# A minibinder against bacterial aspartate 1-decarboxylase

The target was bacterial aspartate 1-decarboxylase: MFRTMLGGKIHRATVTEADLNYVGSITVDQDLLDAAGIYPNEKVAIVNNNNGERFETYTIAGKRGSGVICLNGAAARLVQKGDIVIIMSYVQLSEPEIAAHEPKVVLVDGNNKIRDIISYEPPHTVL

The starting minibinder was: GEPDTSDLSPEEKAELEEFKRQERKAQRKFAREQPEYATPQFLRDTYALSVRLLIRIIRKRSQ

Here is the predicted structure of the unmutated complex.
Amino acid sequence: MFRTMLGGKIHRATVTEADLNYVGSITVDQDLLDAAGIYPNEKVAIVNNNNGERFETYTIAGKRGSGVICLNGAAARLVQKGDIVIIMSYVQLSEPEIAAHEPKVVLVDGNNKIRDIISYEPPHTVL
Amino acid sequence: GEPDTSDLSPEEKAELEEFKRQERKAQRKFAREQPEYATPQFLRDTYALSVRLLIRIIRKRSQ
Repeated sequence: MFRTMLGGKIHRATVTEADLNYVGSITVDQDLLDAAGIYPNEKVAIVNNNNGERFETYTIAGKRGSGVICLNGAAARLVQKGDIVIIMSYVQLSEPEIAAHEPKVVLVDGNNKIRDIISYEPPHTVL
Repeated sequence: GEPDTSDLSPEEKAELEEFKRQERKAQRKFAREQPEYATPQFLRDTYALSVRLLIRIIRKRSQ
């Protein structure tokens, strides 16, 4: 039996740009992807905290250290620059794999620089 | 399979077709700039997801 588990999360990142004229995707600073264990071209789920939109798209690696979070194509219609998003990957794990599984939750500052990487958010997590 | 668009108005179908043209154009640009990531599978998957997402957006506006 396989269960769907959180693989990685980039928590409350700030959208830096929305580009209607690019392939449907989300461009993410590759440092953030690496920290979250998310591969380029991987499908991710996105929640926009400002407007409640929930959708999926594919990642594209952005320039390291740039802090870029850019929603492209149709996804650009669901965000505005400055919106706060949660970017999540999910993995399919067998029960033995779940026992050793530690998701990577990346906490960022207002410039999308890594503040911390944790396995699970404790109750009342403060940035 | 192509999504069912029989419920869309002529104006909405035209919007969708223009979006499809722009998405294909964007994919060619992406493939020139980042050929290592522009696999046929990735391009098919992103196109399909983008089209379905736009249809959802259009339908939500009609409610």

The site combined a loop carrying Tyr22, Val23 and Gly24, strands bearing Asn41 and Glu53 through Ile60, and a helix presenting Ala74, Ala75, Arg77 and Leu78. The binder met it with two helices and their connecting loop. Every structure and effect we will discuss came from computation, not from experiment.

## The second helix and the target's helix

The first mutant combined Y37H, D45T and L53I. Think of it as a predicted downgrade to binding. The binder's Leu53 had nestled among the target's Phe55, Ala74, Ala75 and Leu78, and isoleucine no longer reached Ala75. In the binder's loop, His37 lost the target's Pro40, while Thr45 added a hydrogen bond to the target's Tyr58. No single mutation could take the blame, and the starting design remained the incumbent.

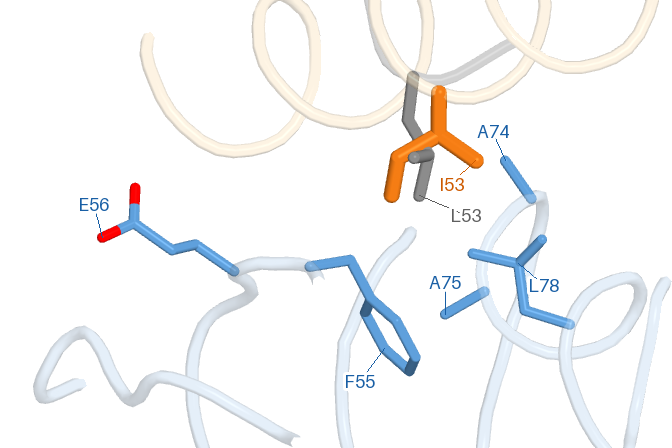
L53I beside the target's Phe55, Ala74, Ala75 and Leu78, with the old side chain gray, the new one orange and target residues blue. These views use one predicted model apiece and draw its polar contacts as dashes; a bond that most other predictions lack is treated as absent in the text.

Next came L53V alone, and the computed verdict was a severely impaired binder. Valine kept only the target's Ala74. Shorter than leucine and branched close to the backbone, it probably left this hydrophobic pocket underfilled.

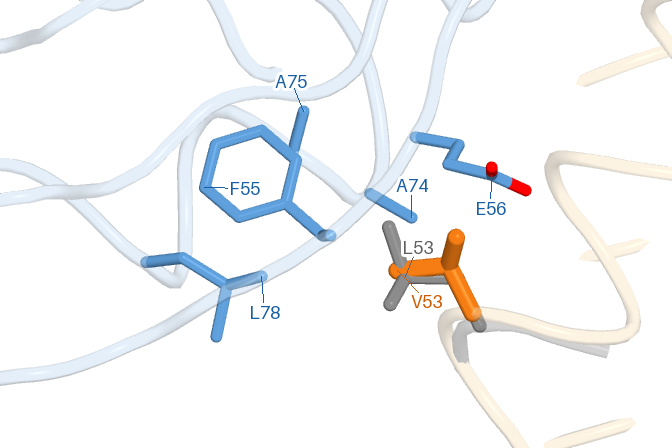
L53V with the target's Phe55, Ala74, Ala75 and Leu78.

For L54M, one residue along, there was reason to expect stronger binding. Both side chains packed against the target's Arg77, though flexible methionine may have fitted it more comfortably. Arg77 also lost its salt bridge to the binder's Glu15 and its unfavorable closeness to the binder's Arg61, so the contacts gave no clean explanation. This mutant became the incumbent.

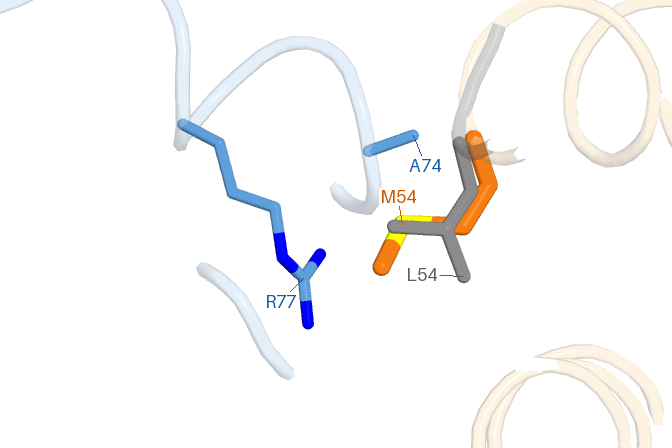
L54M near the target's Ala74 and Arg77.

## Around the target's Tyr22, Val23 and Gly24

With R21E, Y37L and S50D together, the predicted call was better. The binder's Ser50 had only grazed the target's Gly24 and Ala74; aspartate packed against both and hydrogen-bonded to the Ala74 backbone. An exposed backbone amide at the start of a helix is a natural partner for a carboxylate, which makes this a plausible but unisolated cause. Position 21 made no lasting contact, and Leu37 touched less than tyrosine had. Elsewhere, the binder's Phe19 gained the target's Arg77. All three mutations were carried forward.

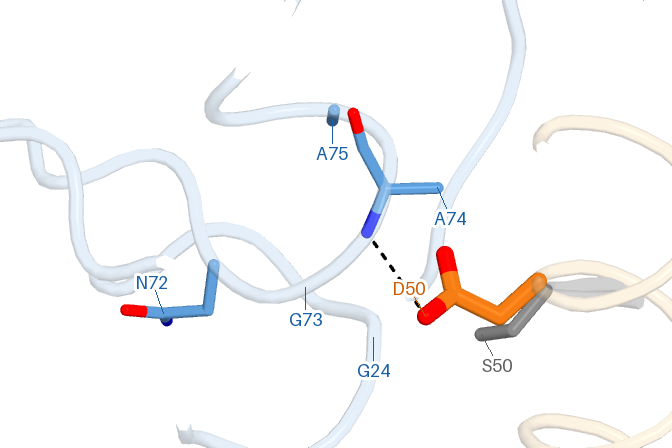
S50D among the target's Gly24, Asn72, Gly73, Ala74 and Ala75.

Think of T46A, on the second helix, as neutral for modelled binding. Threonine had packed on the target's Tyr58, which alanine merely brushed, while the binder's Leu37 gained a backbone hydrogen bond to the target's Asn41. Loss and gain may have cancelled, and the incumbent stayed.

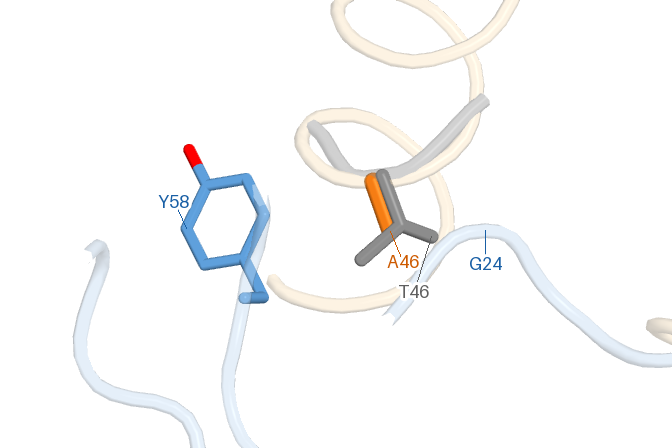
T46A beside the target's Gly24 and Tyr58.

For F30L, R32K and Q34H, where the first helix runs into the loop, the computed verdict was an improved binder. Locally, contacts were lost: Leu30 kept the target's Val23 but gave up Tyr22 and Ile60, and His34 dropped glutamine's hydrogen bond to Tyr22. Position 32 made no steady contact either way. However, the binder's Leu37 now packed on Ile60, and both it and Thr39 made backbone hydrogen bonds to the target's Asn41. Perhaps a smaller residue at 30 let the loop settle closer. This mutant became the incumbent, with all three mutations.

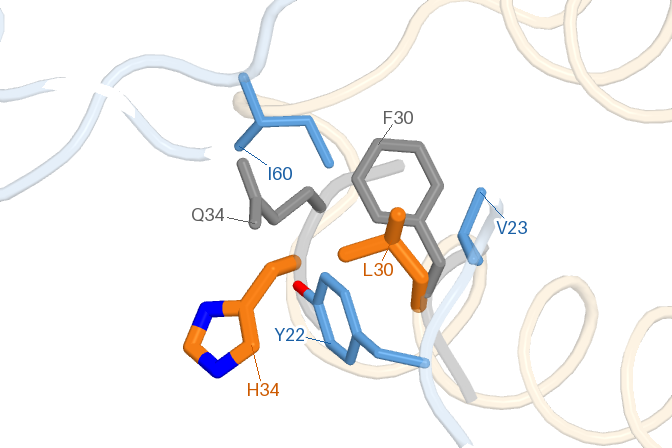
F30L and Q34H near the target's Tyr22, Val23 and Ile60.

D50Q was expected to make binding neither stronger nor weaker. Glutamine kept the packing on the target's Gly24 and the hydrogen bond to the Ala74 backbone, although it no longer packed on Ala74 and the binder's Phe19 lost Arg77. That suggested the hydrogen bond mattered more than the negative charge. Asp50 stayed.

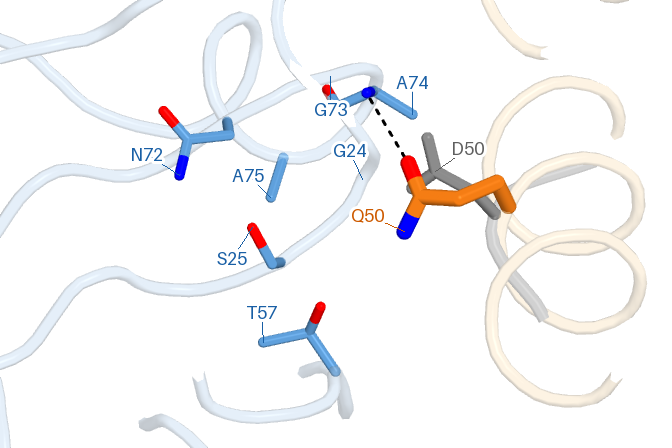
D50Q with the target's Gly24, Asn72, Gly73 and Ala74.

## The pocket beside the target's Phe55

With E23N, L53F and I57R, the predicted call was far worse. The model could not place this mutant with confidence, so its contacts could not be read. In the incumbent, Glu23 had hydrogen-bonded to the target's Gly24 backbone, Leu53 had occupied the pocket, and Ile57 had covered the target's Ala74, Arg77 and Leu78. Bringing an arginine toward Arg77 could have been repulsive, but any of the three might have done the damage.

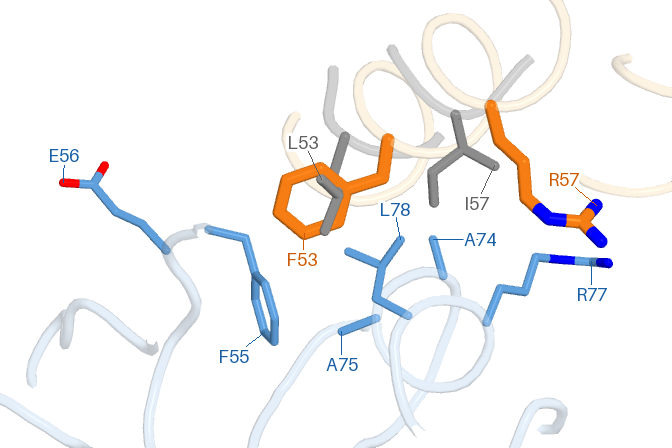
L53F and I57R near the target's Phe55, Ala74, Arg77 and Leu78.

Think of A38V, L49M and L53F as a large downgrade to predicted binding. Phe53 touched the same target residues as leucine, Met49 traded the target's Glu56 for Gly24, and position 38 still only skimmed the target's Asn41. Those contacts hardly explained the drop. A rigid ring may have suited the pocket poorly, though L53F was never tried alone.

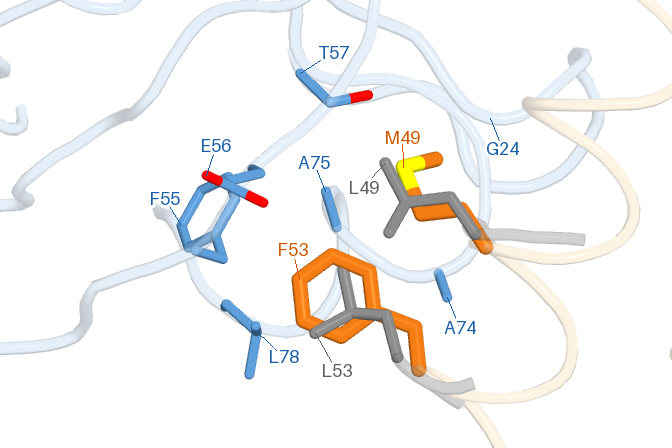
L53F and L49M beside the target's Gly24, Phe55, Glu56, Thr57 and Leu78.

For R56V, the computed verdict was an equivalent binder. The binder's arginine had formed a salt bridge with the target's Glu53 and a hydrogen bond to its Arg54 backbone; valine did neither. Polar contacts exposed to water often contribute little, which may have been the case here. The incumbent was kept.

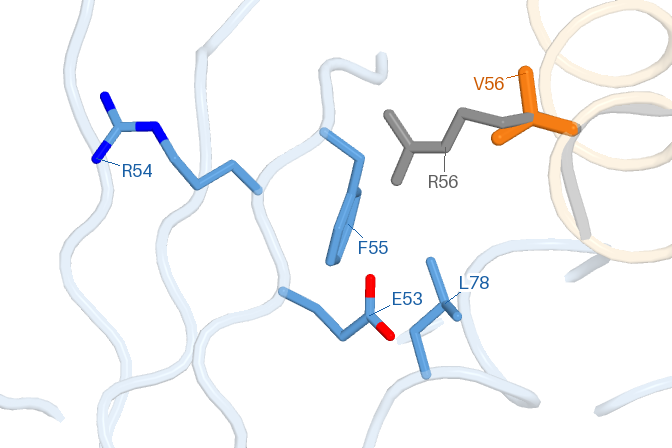
R56V with the target's Glu53, Arg54 and Phe55.

## Across the target's Ala74, Val23 and Tyr58

There was reason to expect weaker binding from F19A, on the first helix. The ring had lain against the target's Ala74 and Arg77, and alanine reached neither. The binder's Thr46 also exchanged its hydrogen bond to the target's Gly24 backbone for packing on Val23. The lost cover over the target's helix was the likely cost.

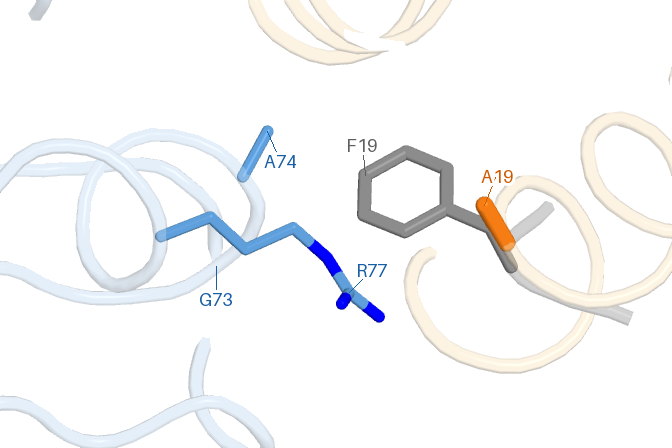
F19A near the target's Gly73, Ala74 and Arg77.

With Q22E, T46S and M54L, the predicted call was no difference. Ser46 kept the hydrogen bond to the target's Gly24 but lost Tyr58, and Glu22 gave up a faint contact with the target's Asn21. Leu54 kept the target's Arg77 but not Ala74, which methionine by now also touched. The binder's Leu30 gained the target's Tyr22. Methionine's earlier advantage may have depended on context or been masked here, and the incumbent stood.

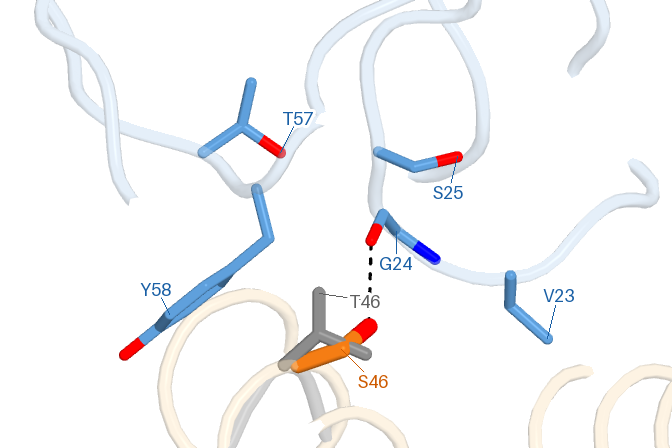
T46S beside the target's Val23, Gly24 and Tyr58.

Think of Q27Y, T39Q and D45W as a downgrade to modelled binding. Tyr27 and Trp45 kept their predecessors' partners, the target's Val23 and Tyr58 respectively, but Gln39 lost the loop's backbone hydrogen bond to Asn41. The binder's Glu23 and Phe42 also slipped off Val23, and Thr46 lost its bond to Gly24. The added bulk may have unsettled the fit.

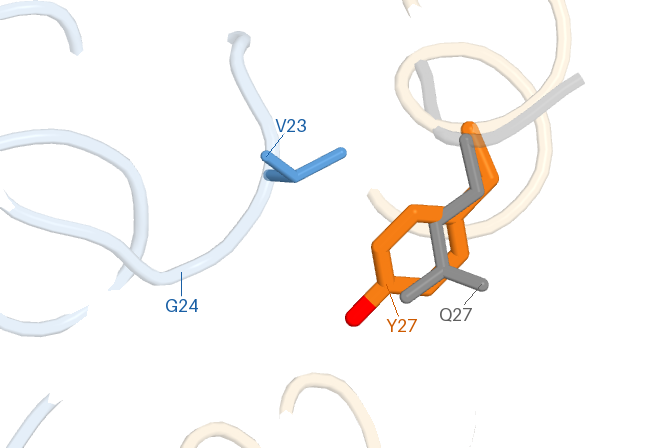
Q27Y with the target's Val23 and Gly24.

For F19L, the computed verdict was a badly impaired binder. Leucine lost the target's Ala74 and only grazed Arg77. Farther away, the binder's loop lost both backbone hydrogen bonds to the target's Asn41 and its packing on Ile60. This hinted that Phe19 helped position the whole binder, though why leucine fared worse than alanine remained unclear.

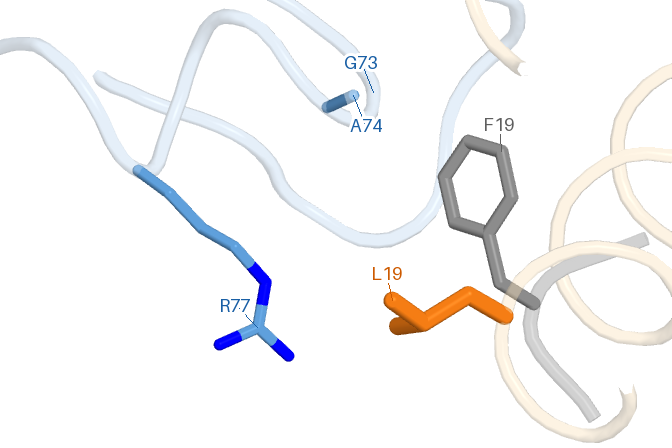
F19L near the target's Gly73, Ala74 and Arg77.

D45M was expected to leave binding about where it was. Methionine packed on the target's Tyr58 as aspartate had, and the binder's Thr39 lost its bond to Asn41. A more hydrophobic side chain apparently bought nothing here, so Asp45 stayed.

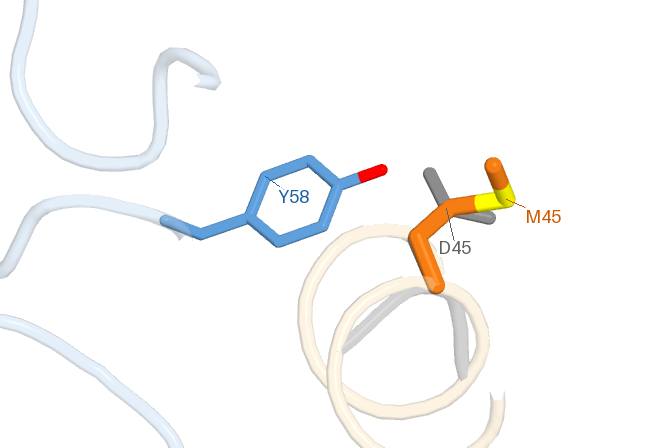
D45M beside the target's Tyr58.

With F19W, the predicted call was worse. Tryptophan kept the target's Arg77 but lost Ala74, the binder's Met54 came away from both, and Thr39 lost its bond to Asn41. Alanine, leucine and tryptophan had all failed to hold Ala74, suggesting that this spot favored phenylalanine's particular size and shape.

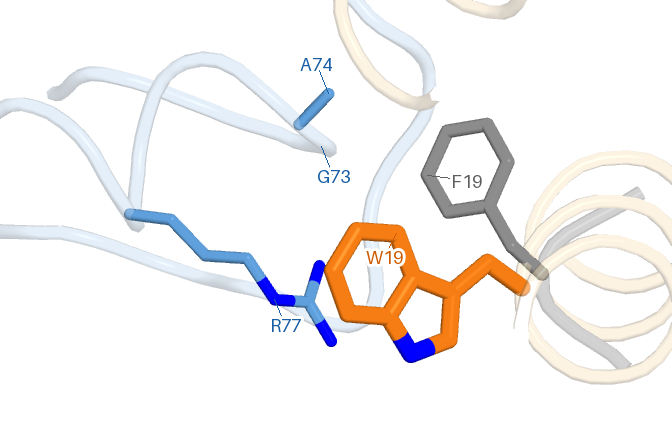
F19W near the target's Gly73, Ala74 and Arg77.

## Both helices and the target's Gly24

Think of E23M, L53M and R56N as a predicted downgrade. Met53 kept all of leucine's partners, and Asn56 shed polar contacts that had already seemed dispensable. Met23, however, left the target's Val23 for Gly73, and its side chain could not hydrogen-bond to the Gly24 backbone. The binder's Gln27 lost Val23, and its loop lost both bonds to Asn41. Position 23 was a reasonable suspect, though not an isolated one.

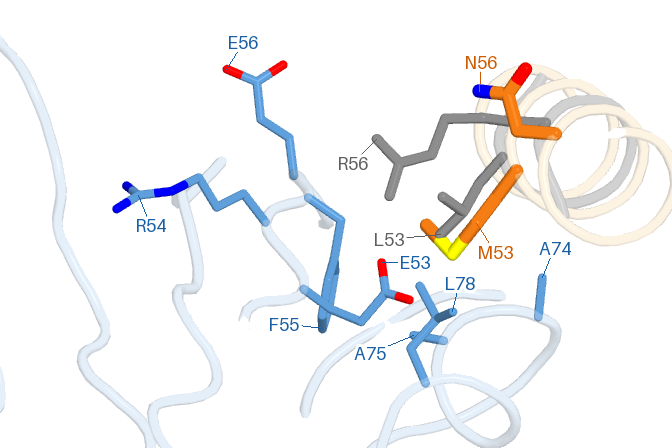
L53M and R56N with the target's Glu53, Arg54, Phe55, Ala74 and Leu78.

For E23A, D45N and M54F, the computed verdict was an impaired binder. Ala23 lost glutamate's hold on the target's Val23 and Gly24, Phe54 kept Arg77 but not Ala74, and Asn45 still packed on Tyr58. Again, the binder's Gln27 left Val23 and the loop's bonds to Asn41 disappeared.

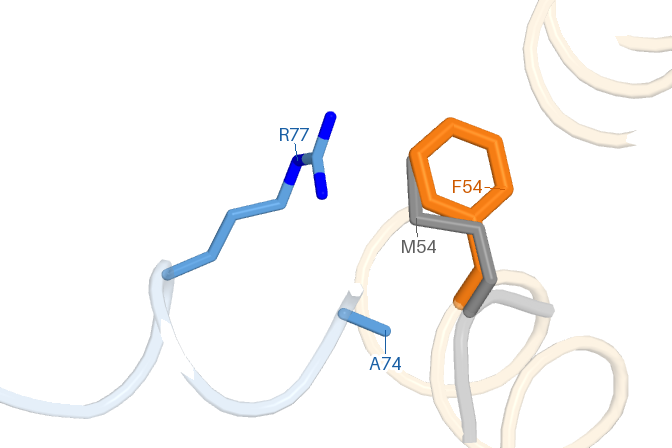
M54F beside the target's Ala74 and Arg77.

There was reason to expect weaker binding from E23A, A48R and M54F. Position 48 made no steady contact before or after. The losses at the binder's positions 23, 27 and 54 and in its loop recurred, despite new packing on the target's Tyr22 and Val23. The shared pair, E23A and M54F, was probably responsible, but their effects could not be separated.

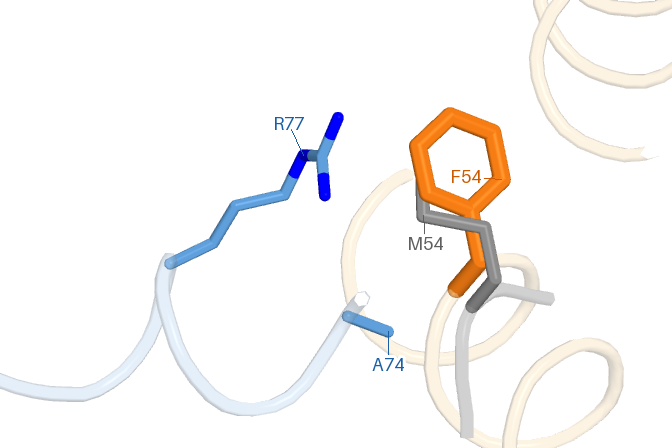
M54F, from the mutant carrying A48R, with the target's Ala74 and Arg77.

## The whole interface

The best design was the incumbent established by F30L, R32K and Q34H, which also carried L54M, R21E, Y37L and S50D. Its modelled interface was confident, and it was predicted to bind far better than the starting design.

Its sequence was: GEPDTSDLSPEEKAELEEFKEQERKAQRKLAKEHPELATPQFLRDTYALDVRLMIRIIRKRSQ

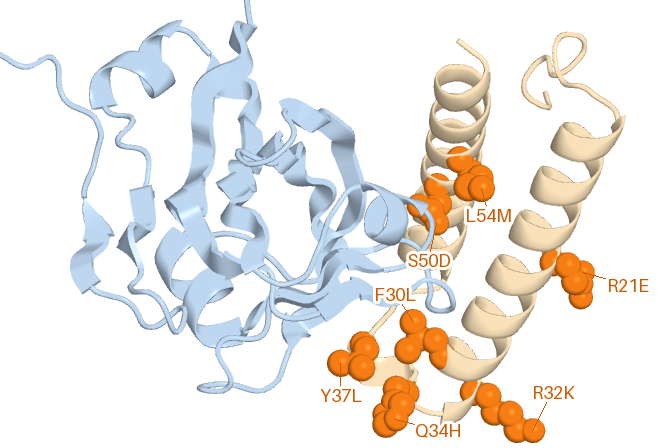
The final complex, with the target pale blue, the binder pale orange and side chains that differ from the start as orange spheres.

What did this target want from a binder? The predictions favored closely fitted hydrophobic side chains around its helix: leucine at binder position 53 in the pocket beside Phe55, and phenylalanine at 19 over Ala74 and Arg77. Methionine at 54 and isoleucine at 57 completed that patch, while the binder's Phe42 and Leu49 covered the strand around the target's Tyr58.

They also favored hydrogen bonds to the target's backbone, with aspartate or glutamine at 50 for Ala74 and, less certainly, glutamate at 23 for Gly24. Leucines at 30 and 37 accompanied a loop seated against the target's Asn41 and Ile60. Binder positions 45, 46 and 56 tolerated the single mutations tried. The changes to avoid, by these predictions, were valine at 53 and smaller or larger replacements for Phe19, with caution toward other substitutes at 53 and the loss of Glu23, which were tested only in combinations.